Side-chain swaps in a minibinder against a bacterial response regulator

The target is a response regulator from Alphaproteobacteria, and the sequence used here may be a single domain of it. Its binding site spans helices, a strand and nearby loops, combining exposed hydrophobic side chains with several arginines.

Target sequence: MPPNARTKRIFIAEDDRNLLELLTTRLDLAGYATSFGRDGWEALEGIHSTRPAAIVLDVNMPRLDGFGVLRHLRKSPAVSNIPVMMLTARNAPNDIREALALGAKDYLAKPFNDAMLLARVARLLRPRPTAPPIVSNEVLL

Starting minibinder, 79 residues: HLSPGEERSAELREAIDYIIAGAYQLLVYKVQQRKLAEAEAAAGKKFGPEEIARITALTGEEEANVRREHKQWAKDLRQ

Modelled complex:
Amino acid sequence: MPPNARTKRIFIAEDDRNLLELLTTRLDLAGYATSFGRDGWEALEGIHSTRPAAIVLDVNMPRLDGFGVLRHLRKSPAVSNIPVMMLTARNAPNDIREALALGAKDYLAKPFNDAMLLARVARLLRPRPTAPPIVSNEVLL
Amino acid sequence: HLSPGEERSAELREAIDYIIAGAYQLLVYKVQQRKLAEAEAAAGKKFGPEEIARITALTGEEEANVRREHKQWAKDLRQ
């Protein structure tokens, strides 16, 4: 029996209940485990406790926004290397540049469809989507 | 406030290129969704998959505009 520990956990930081349900439902259907936080402090606590494989992080959240979460993650070696995709309502180059400077790996602007979400999450979990490396985790498993 | 070395790192450059490559599809999707919403409002109904594909197909002018927007957006991000 394959162990459930091989299922990748995606943490979702999102305060909008409808969007959170959409994200969790789509990721669950794609075979991911999910956990969530509904504000930035809840997200930080949950990220630290669950140590997810990747984080989907909304910019606009109460108490501590997504940039604040990124700043805190950057300071904690236990979680600073977890790949983060920022989720936002707009394509603002300055915001994207700041997110990248704080360690985010990707950015997804609304609107998006399920295929876009899933493709981006899959890319977030891989080291490089191009030029095949001669060494891969699949070879070592 | 990243140091100049961090901005020039191979990892940062790859992240920027990754995001730029993916942004084109987001820009196209945004136009497609606007076209579909306008058509549904005008018709007062939802459409099936074949009709959606036809309705949301970009014209040559629309495609050129998206490519220009994408290039300008990429230029702004790399500054």
């Amino acid at each position: 029996m394959p162990p459930n520990a091989r299922t990748k956990r995606i943490f979702i930081a999102e305060d909008d209940r409808n969007l959170l349900e959409l994200l969790t439902t789509r990721l669950d259907l794609a075979g991911y485990a999910t956990s969530f936080g509904r504000d930035g402090w809840e997200a930080l606590e949950g990220i630290h406790s669950t140590r997810p494989a990747a984080i989907v992080l909304d910019v606009n959240m109460p108490r501590l926004d997504g940039f604040g979460v990124l700043r805190h993650l950057r300071k904690s070696p236990a979680v600073s290397n977890i790949p983060v995709m920022m989720l936002t309502a707009r394509n603002a180059p300055n915001d994207i540049r700041e997110a990248l400077a704080l360690g985010a790996k990707d950015y997804l602007a609304k609107p998006f469809n399920d295929a876009m979400l899933l493709a981006r999450v899959a890319r977030l979990l891989r080291p490089r989507p191009t030029a095949p490396p001669i060494v891969s985790n699949e070879v070592l498993l | 406030h990243l140091s100049p070395g961090e901005e020039r790192s191979a990892e940062l450059r790859e992240a920027i290129d990754y995001i730029i490559a993916g942004a084109y599809q987001l820009l196209v999707y945004k136009v497609q969704q606007r076209k579909l919403a306008e058509a549904e409002a005008a018709a007062g109904k939802k459409f099936g998959p074949e009709e959606i594909a036809r309705i949301t197909a970009l014209t040559g002018e629309e495609e050129a505009n998206v490519r220009r927007e994408h290039k300008q957006w990429a230029k702004d991000l790399r500054q």

All structures and outcomes here are computed predictions, untested by experiment. In the starting design, binder helix 1 lies against target L100, D106, R123 and the stretch from P111 to M116, while helix 3 meets target P93, I96 and R97. Each design makes one swap in the parent, meaning the best binder so far.

1. The first swap is G to D at position 22 in helix 1, where the glycine has a backbone hydrogen bond with target R120. Predicted binding is about the same, and the parent stays. The aspartate rests against R120 and forms a salt bridge with target R123. The binder also shifts, bringing its A15 onto target L100 and its Y18 off target D106, so gains and losses may cancel.

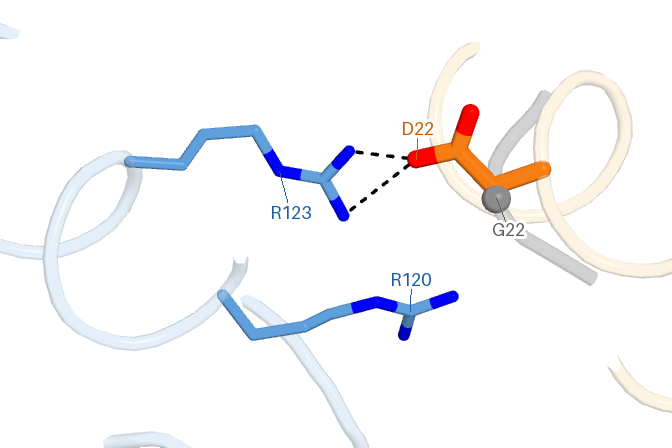
G to D at position 22, with the old side chain in gray, the new one in orange, and target R120 and R123 in blue. Dashes in these pictures mark polar contacts in a single prediction; the text counts only contacts that most of the models share.

2. Binder I19, in helix 1, sits against target L100 and D106. Swapping I to L at position 19 is predicted to weaken binding, so isoleucine stays. The variant cannot be placed reliably on the target. Since these residues match in size and are both hydrophobic, the likely issue is where the side chain branches.

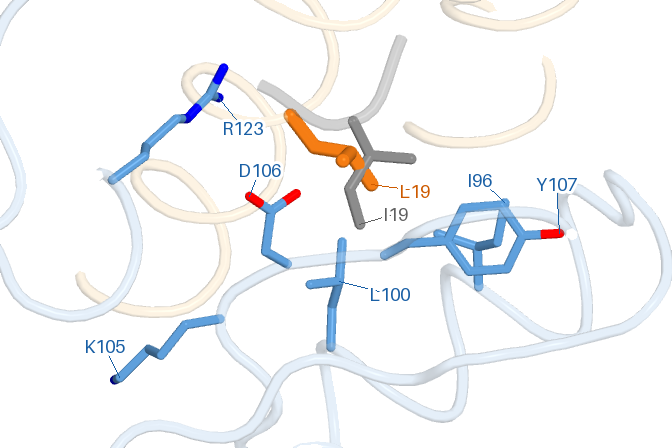
I to L at position 19, with target residues including I96, L100, D106 and Y107.

3. This design swaps L to I at position 12, a helix 1 residue touching target L100. The modelled interaction gets stronger, and the design becomes the parent. The isoleucine still touches L100, but the pose shifts so that binder A15 and I16 join it there and binder Y18 meets target R120. The gain probably comes from covering this hydrophobic spot more fully.

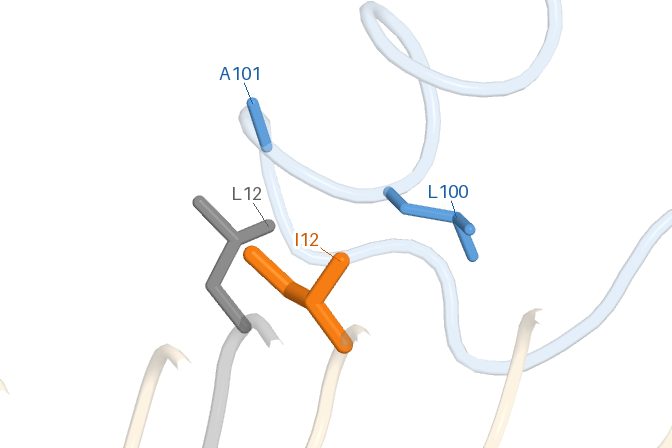
L to I at position 12, beside target L100 and A101.

4. Further along helix 1, binder Y29 lies across target P111, F112, N113 and M116. A swap of Y to Q at position 29 is expected to hurt, and it is dropped. Glutamine only grazes N113. A flexible, polar side chain seems a poor substitute for the ring on this largely nonpolar patch.

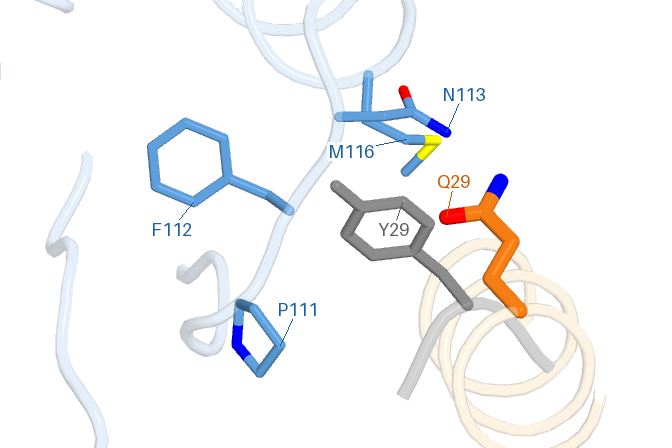
Y to Q at position 29, with target P111, F112, N113 and M116.

5. In helix 3, the swap is L to Q at position 77. The leucine contacts target P93 and I96 and has a backbone hydrogen bond with target R97. The modelled interface deteriorates sharply, and the parent is kept. No dependable pose emerges, but a plausible cause is that a polar amide cannot replace leucine's hydrophobic packing.

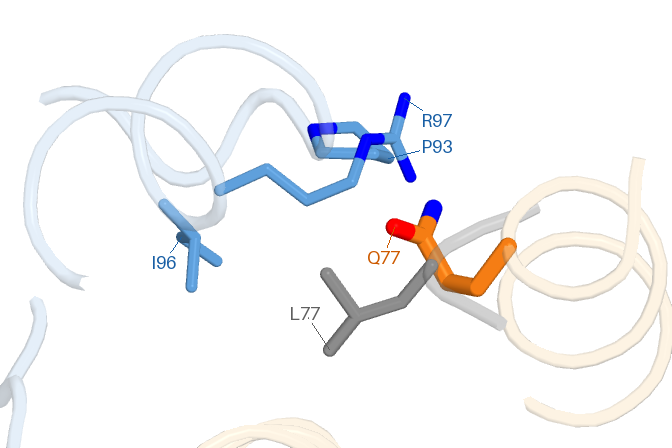
L to Q at position 77, overlaid on the parent's pose, with target P93, I96 and R97.

6. Binder Q25, in helix 1, leans on target M116. With Q to L at position 25, predicted binding is essentially unchanged, so glutamine remains. Leucine makes only glancing contact with M116, which suggests that extra hydrophobicity brings little unless the side chain fits closely against its partner.

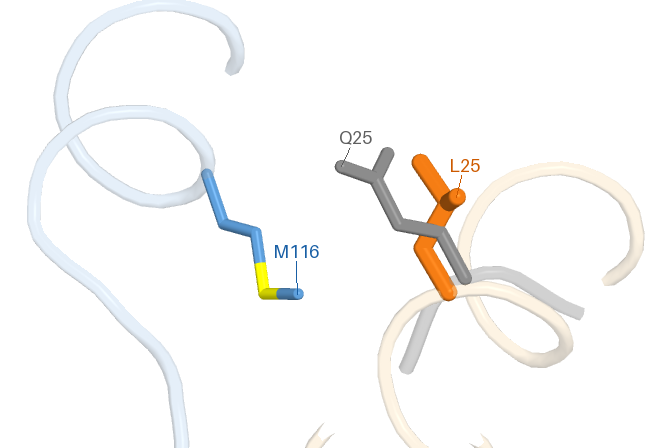
Q to L at position 25, next to target M116.

7. Next is I to S at position 19, where the current parent's isoleucine touches target L100 and Y107. The swap is predicted to weaken binding greatly and is not kept. The binder's placement becomes uncertain. Small, polar serine probably cannot fill the hydrophobic space that isoleucine occupies.

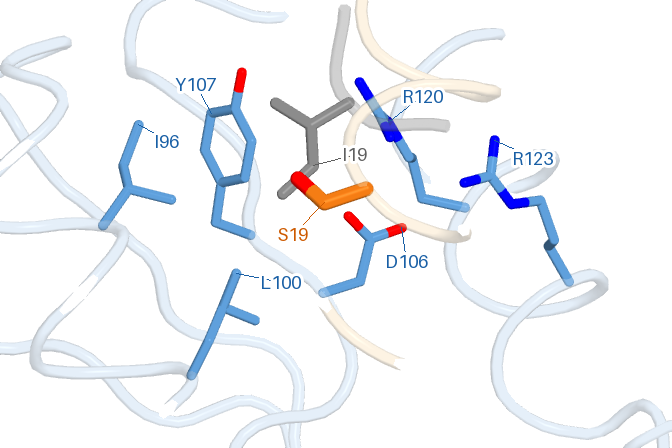
I to S at position 19, with target residues including I96, L100, D106 and Y107.

8. Binder L26, in helix 1, contacts target L108 and M116. Swapping L to F at position 26 leaves the modelled interaction about as strong as before, and the parent stands. The ring lies against target A109, K110 and P111 instead, apparently trading one set of contacts for another of similar worth.

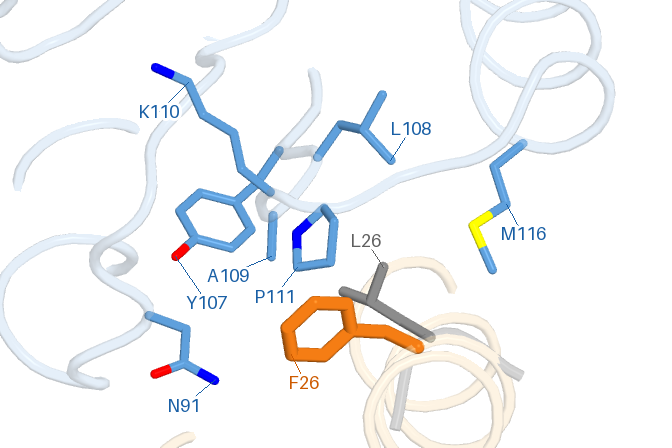
L to F at position 26, with target residues including L108, A109, K110, P111 and M116.

9. The swap of I to L at position 19 is now made in the parent carrying I12, where I19 meets target L100 and Y107. The modelled interaction gets much weaker, and isoleucine is retained. Leucine still reaches both residues and adds target D106, while binder Y18 gains a hydrogen bond to target R123 and loses its packing against target R120. These contacts do not explain so large a loss, though isoleucine's shape again appears to matter.

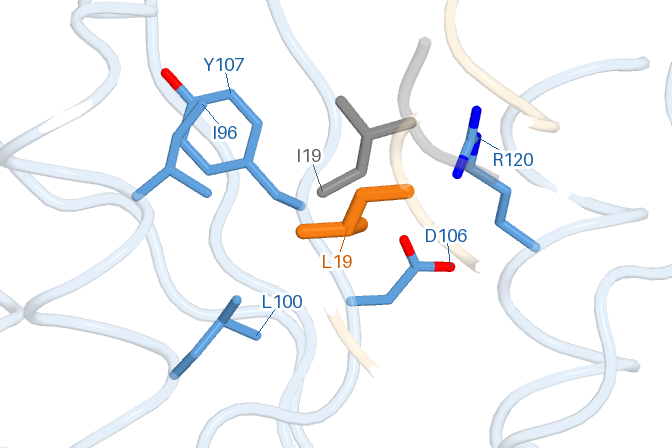
I to L at position 19, with target I96, L100, D106, Y107 and R120.

10. This design swaps L to T at position 26, replacing the leucine that rests on target L108 and M116. The change is expected to help and is carried forward. Threonine only brushes target A109, P111 and M116, but binder Y18 gains a backbone hydrogen bond with target R120, and binder I19 reaches target I96. A residue smaller than leucine or phenylalanine may let helix 1 settle more snugly.

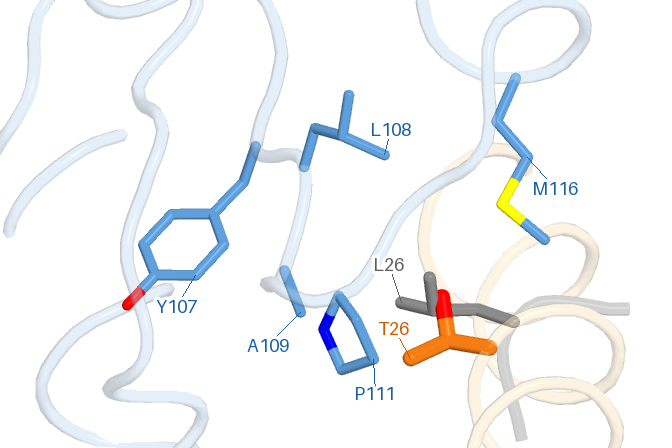
L to T at position 26, with target Y107, L108, A109, P111 and M116.

11. Binder Y29 still covers target P111, F112, N113 and M116. Swapping Y to L at position 29 is predicted to strengthen binding, giving a new parent. Leucine keeps only the P111 and F112 contacts, while binder T26 now hydrogen bonds to the backbone of P111. Unlike glutamine, leucine preserves nonpolar packing, and being smaller than tyrosine it may let T26 approach the loop.

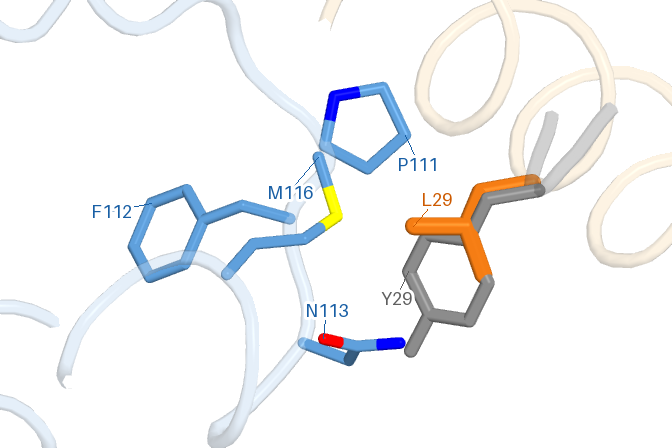
Y to L at position 29, with target P111, F112, N113 and M116.

12. Binder E14, in helix 1, forms salt bridges with target R123 and R128. After a swap of E to D at position 14, the modelled interface is about as good as before, and glutamate stays. The shorter aspartate scarcely reaches R123. The salt bridges therefore seem to contribute little, as is common for charge pairs exposed to water.

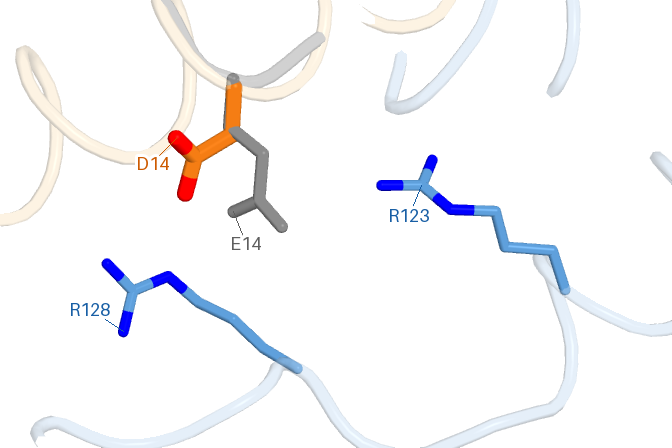
E to D at position 14, with target R123 and R128.

13. The swap here is T to N at position 26, where threonine hydrogen bonds to the backbone of target P111. Expected binding holds about level, so the parent is unchanged. Asparagine keeps that bond, packs against target A109 and bonds to its backbone too. Elsewhere, binder L29 gains target N113 while binder I19 loses target I96. Either small polar residue seems to suit the exposed backbone here.

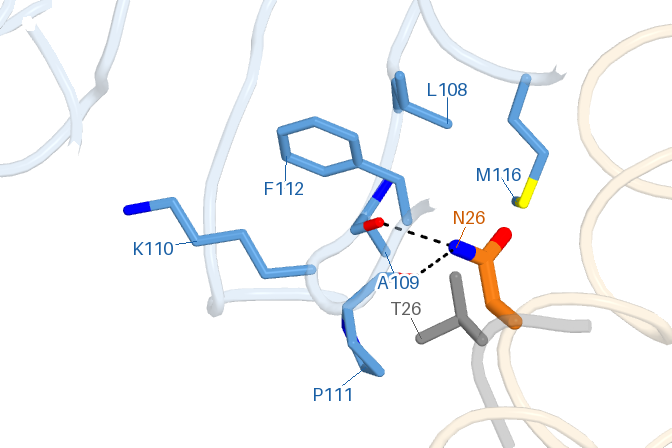
T to N at position 26, with target residues including A109, K110, P111 and F112.

14. Swapping E to P at position 14 replaces the glutamate paired with target R123 and R128. The modelled interface deteriorates, and the design is set aside. Proline has no consistent contact with the target, and binder R8 loses its hydrogen bond to the backbone of target L100. Because aspartate gives up the salt bridges at no clear cost, the likelier cause is proline's tendency to disrupt a helix.

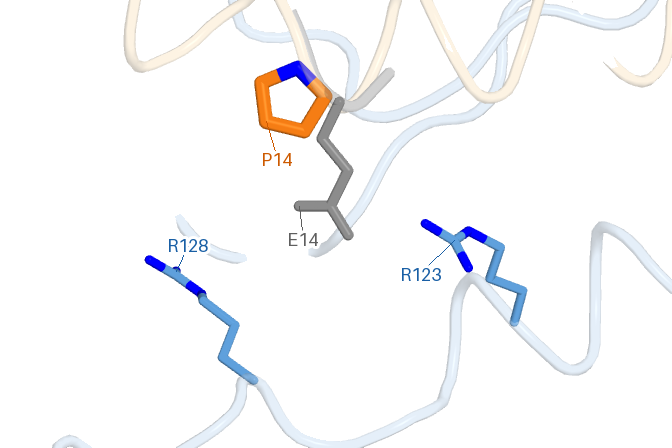
E to P at position 14, with target R123 and R128.

15. Binder I16 belongs to the helix 1 cluster around target L100. A swap of I to S at position 16 is expected to hurt, and the parent is retained. Serine hardly meets L100, probably leaving part of that hydrophobic side chain uncovered.

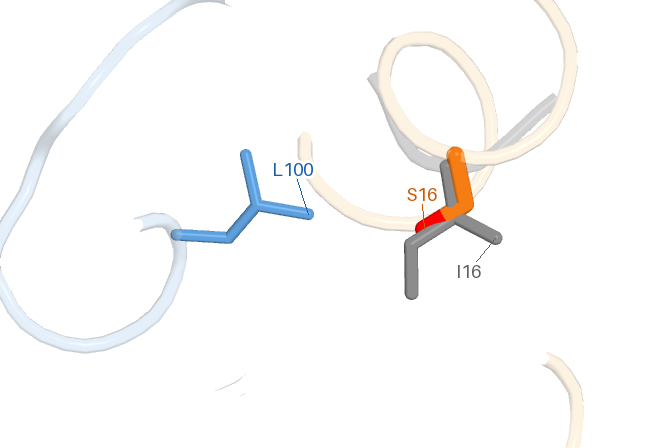
I to S at position 16, beside target L100.

16. This design swaps I to F at position 16, again replacing the isoleucine against target L100. The modelled interaction gets weaker, so the swap is not adopted. Phenylalanine keeps the L100 contact, and binder W73 gains packing against target N91. However, binder E11 loses target R128, E14 loses its salt bridge with target R123, and Y18 loses its backbone hydrogen bond with target R120. The bulky ring may nudge helix 1 away from the arginines.

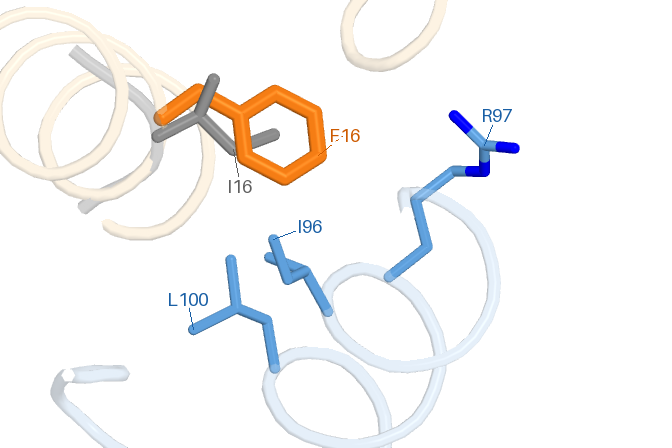
I to F at position 16, with target I96, R97 and L100.

The best overall is design 11, which carries L to I at position 12, L to T at position 26 and Y to L at position 29. It is predicted to bind far more strongly than the start, and its interface is modelled with confidence.

Final sequence: HLSPGEERSAEIREAIDYIIAGAYQTLVLKVQQRKLAEAEAAAGKKFGPEEIARITALTGEEEANVRREHKQWAKDLRQ

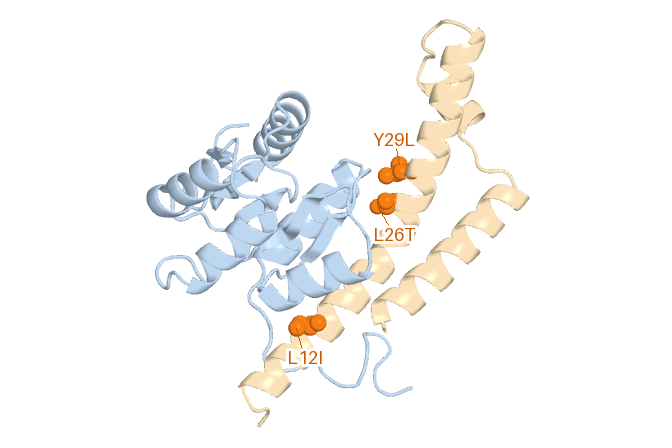
The whole final complex, with the target in pale blue, the binder in pale orange and the side chains that differ from the start as orange spheres.

For this target, the predictions favor closely fitting aliphatic side chains around target L100, with isoleucine at binder positions 12, 16 and 19. They also favor leucine at position 77, which shares target P93 and I96 with binder W73. At the target's P111 loop, the preferred pairing is a small polar residue at position 26, threonine or asparagine, to bond with the backbone, and leucine at position 29 to cover P111 and F112. Binder Y18 lies against target D106, R120 and R123, although neither it nor W73 is tested by a swap.

Salt bridges from positions 14 and 22 appear to add little to predicted binding. The models argue against the polar replacements tried at positions 16, 19, 29 and 77, a bulky ring at 16, proline within helix 1 at 14, and even the seemingly conservative leucine at 19.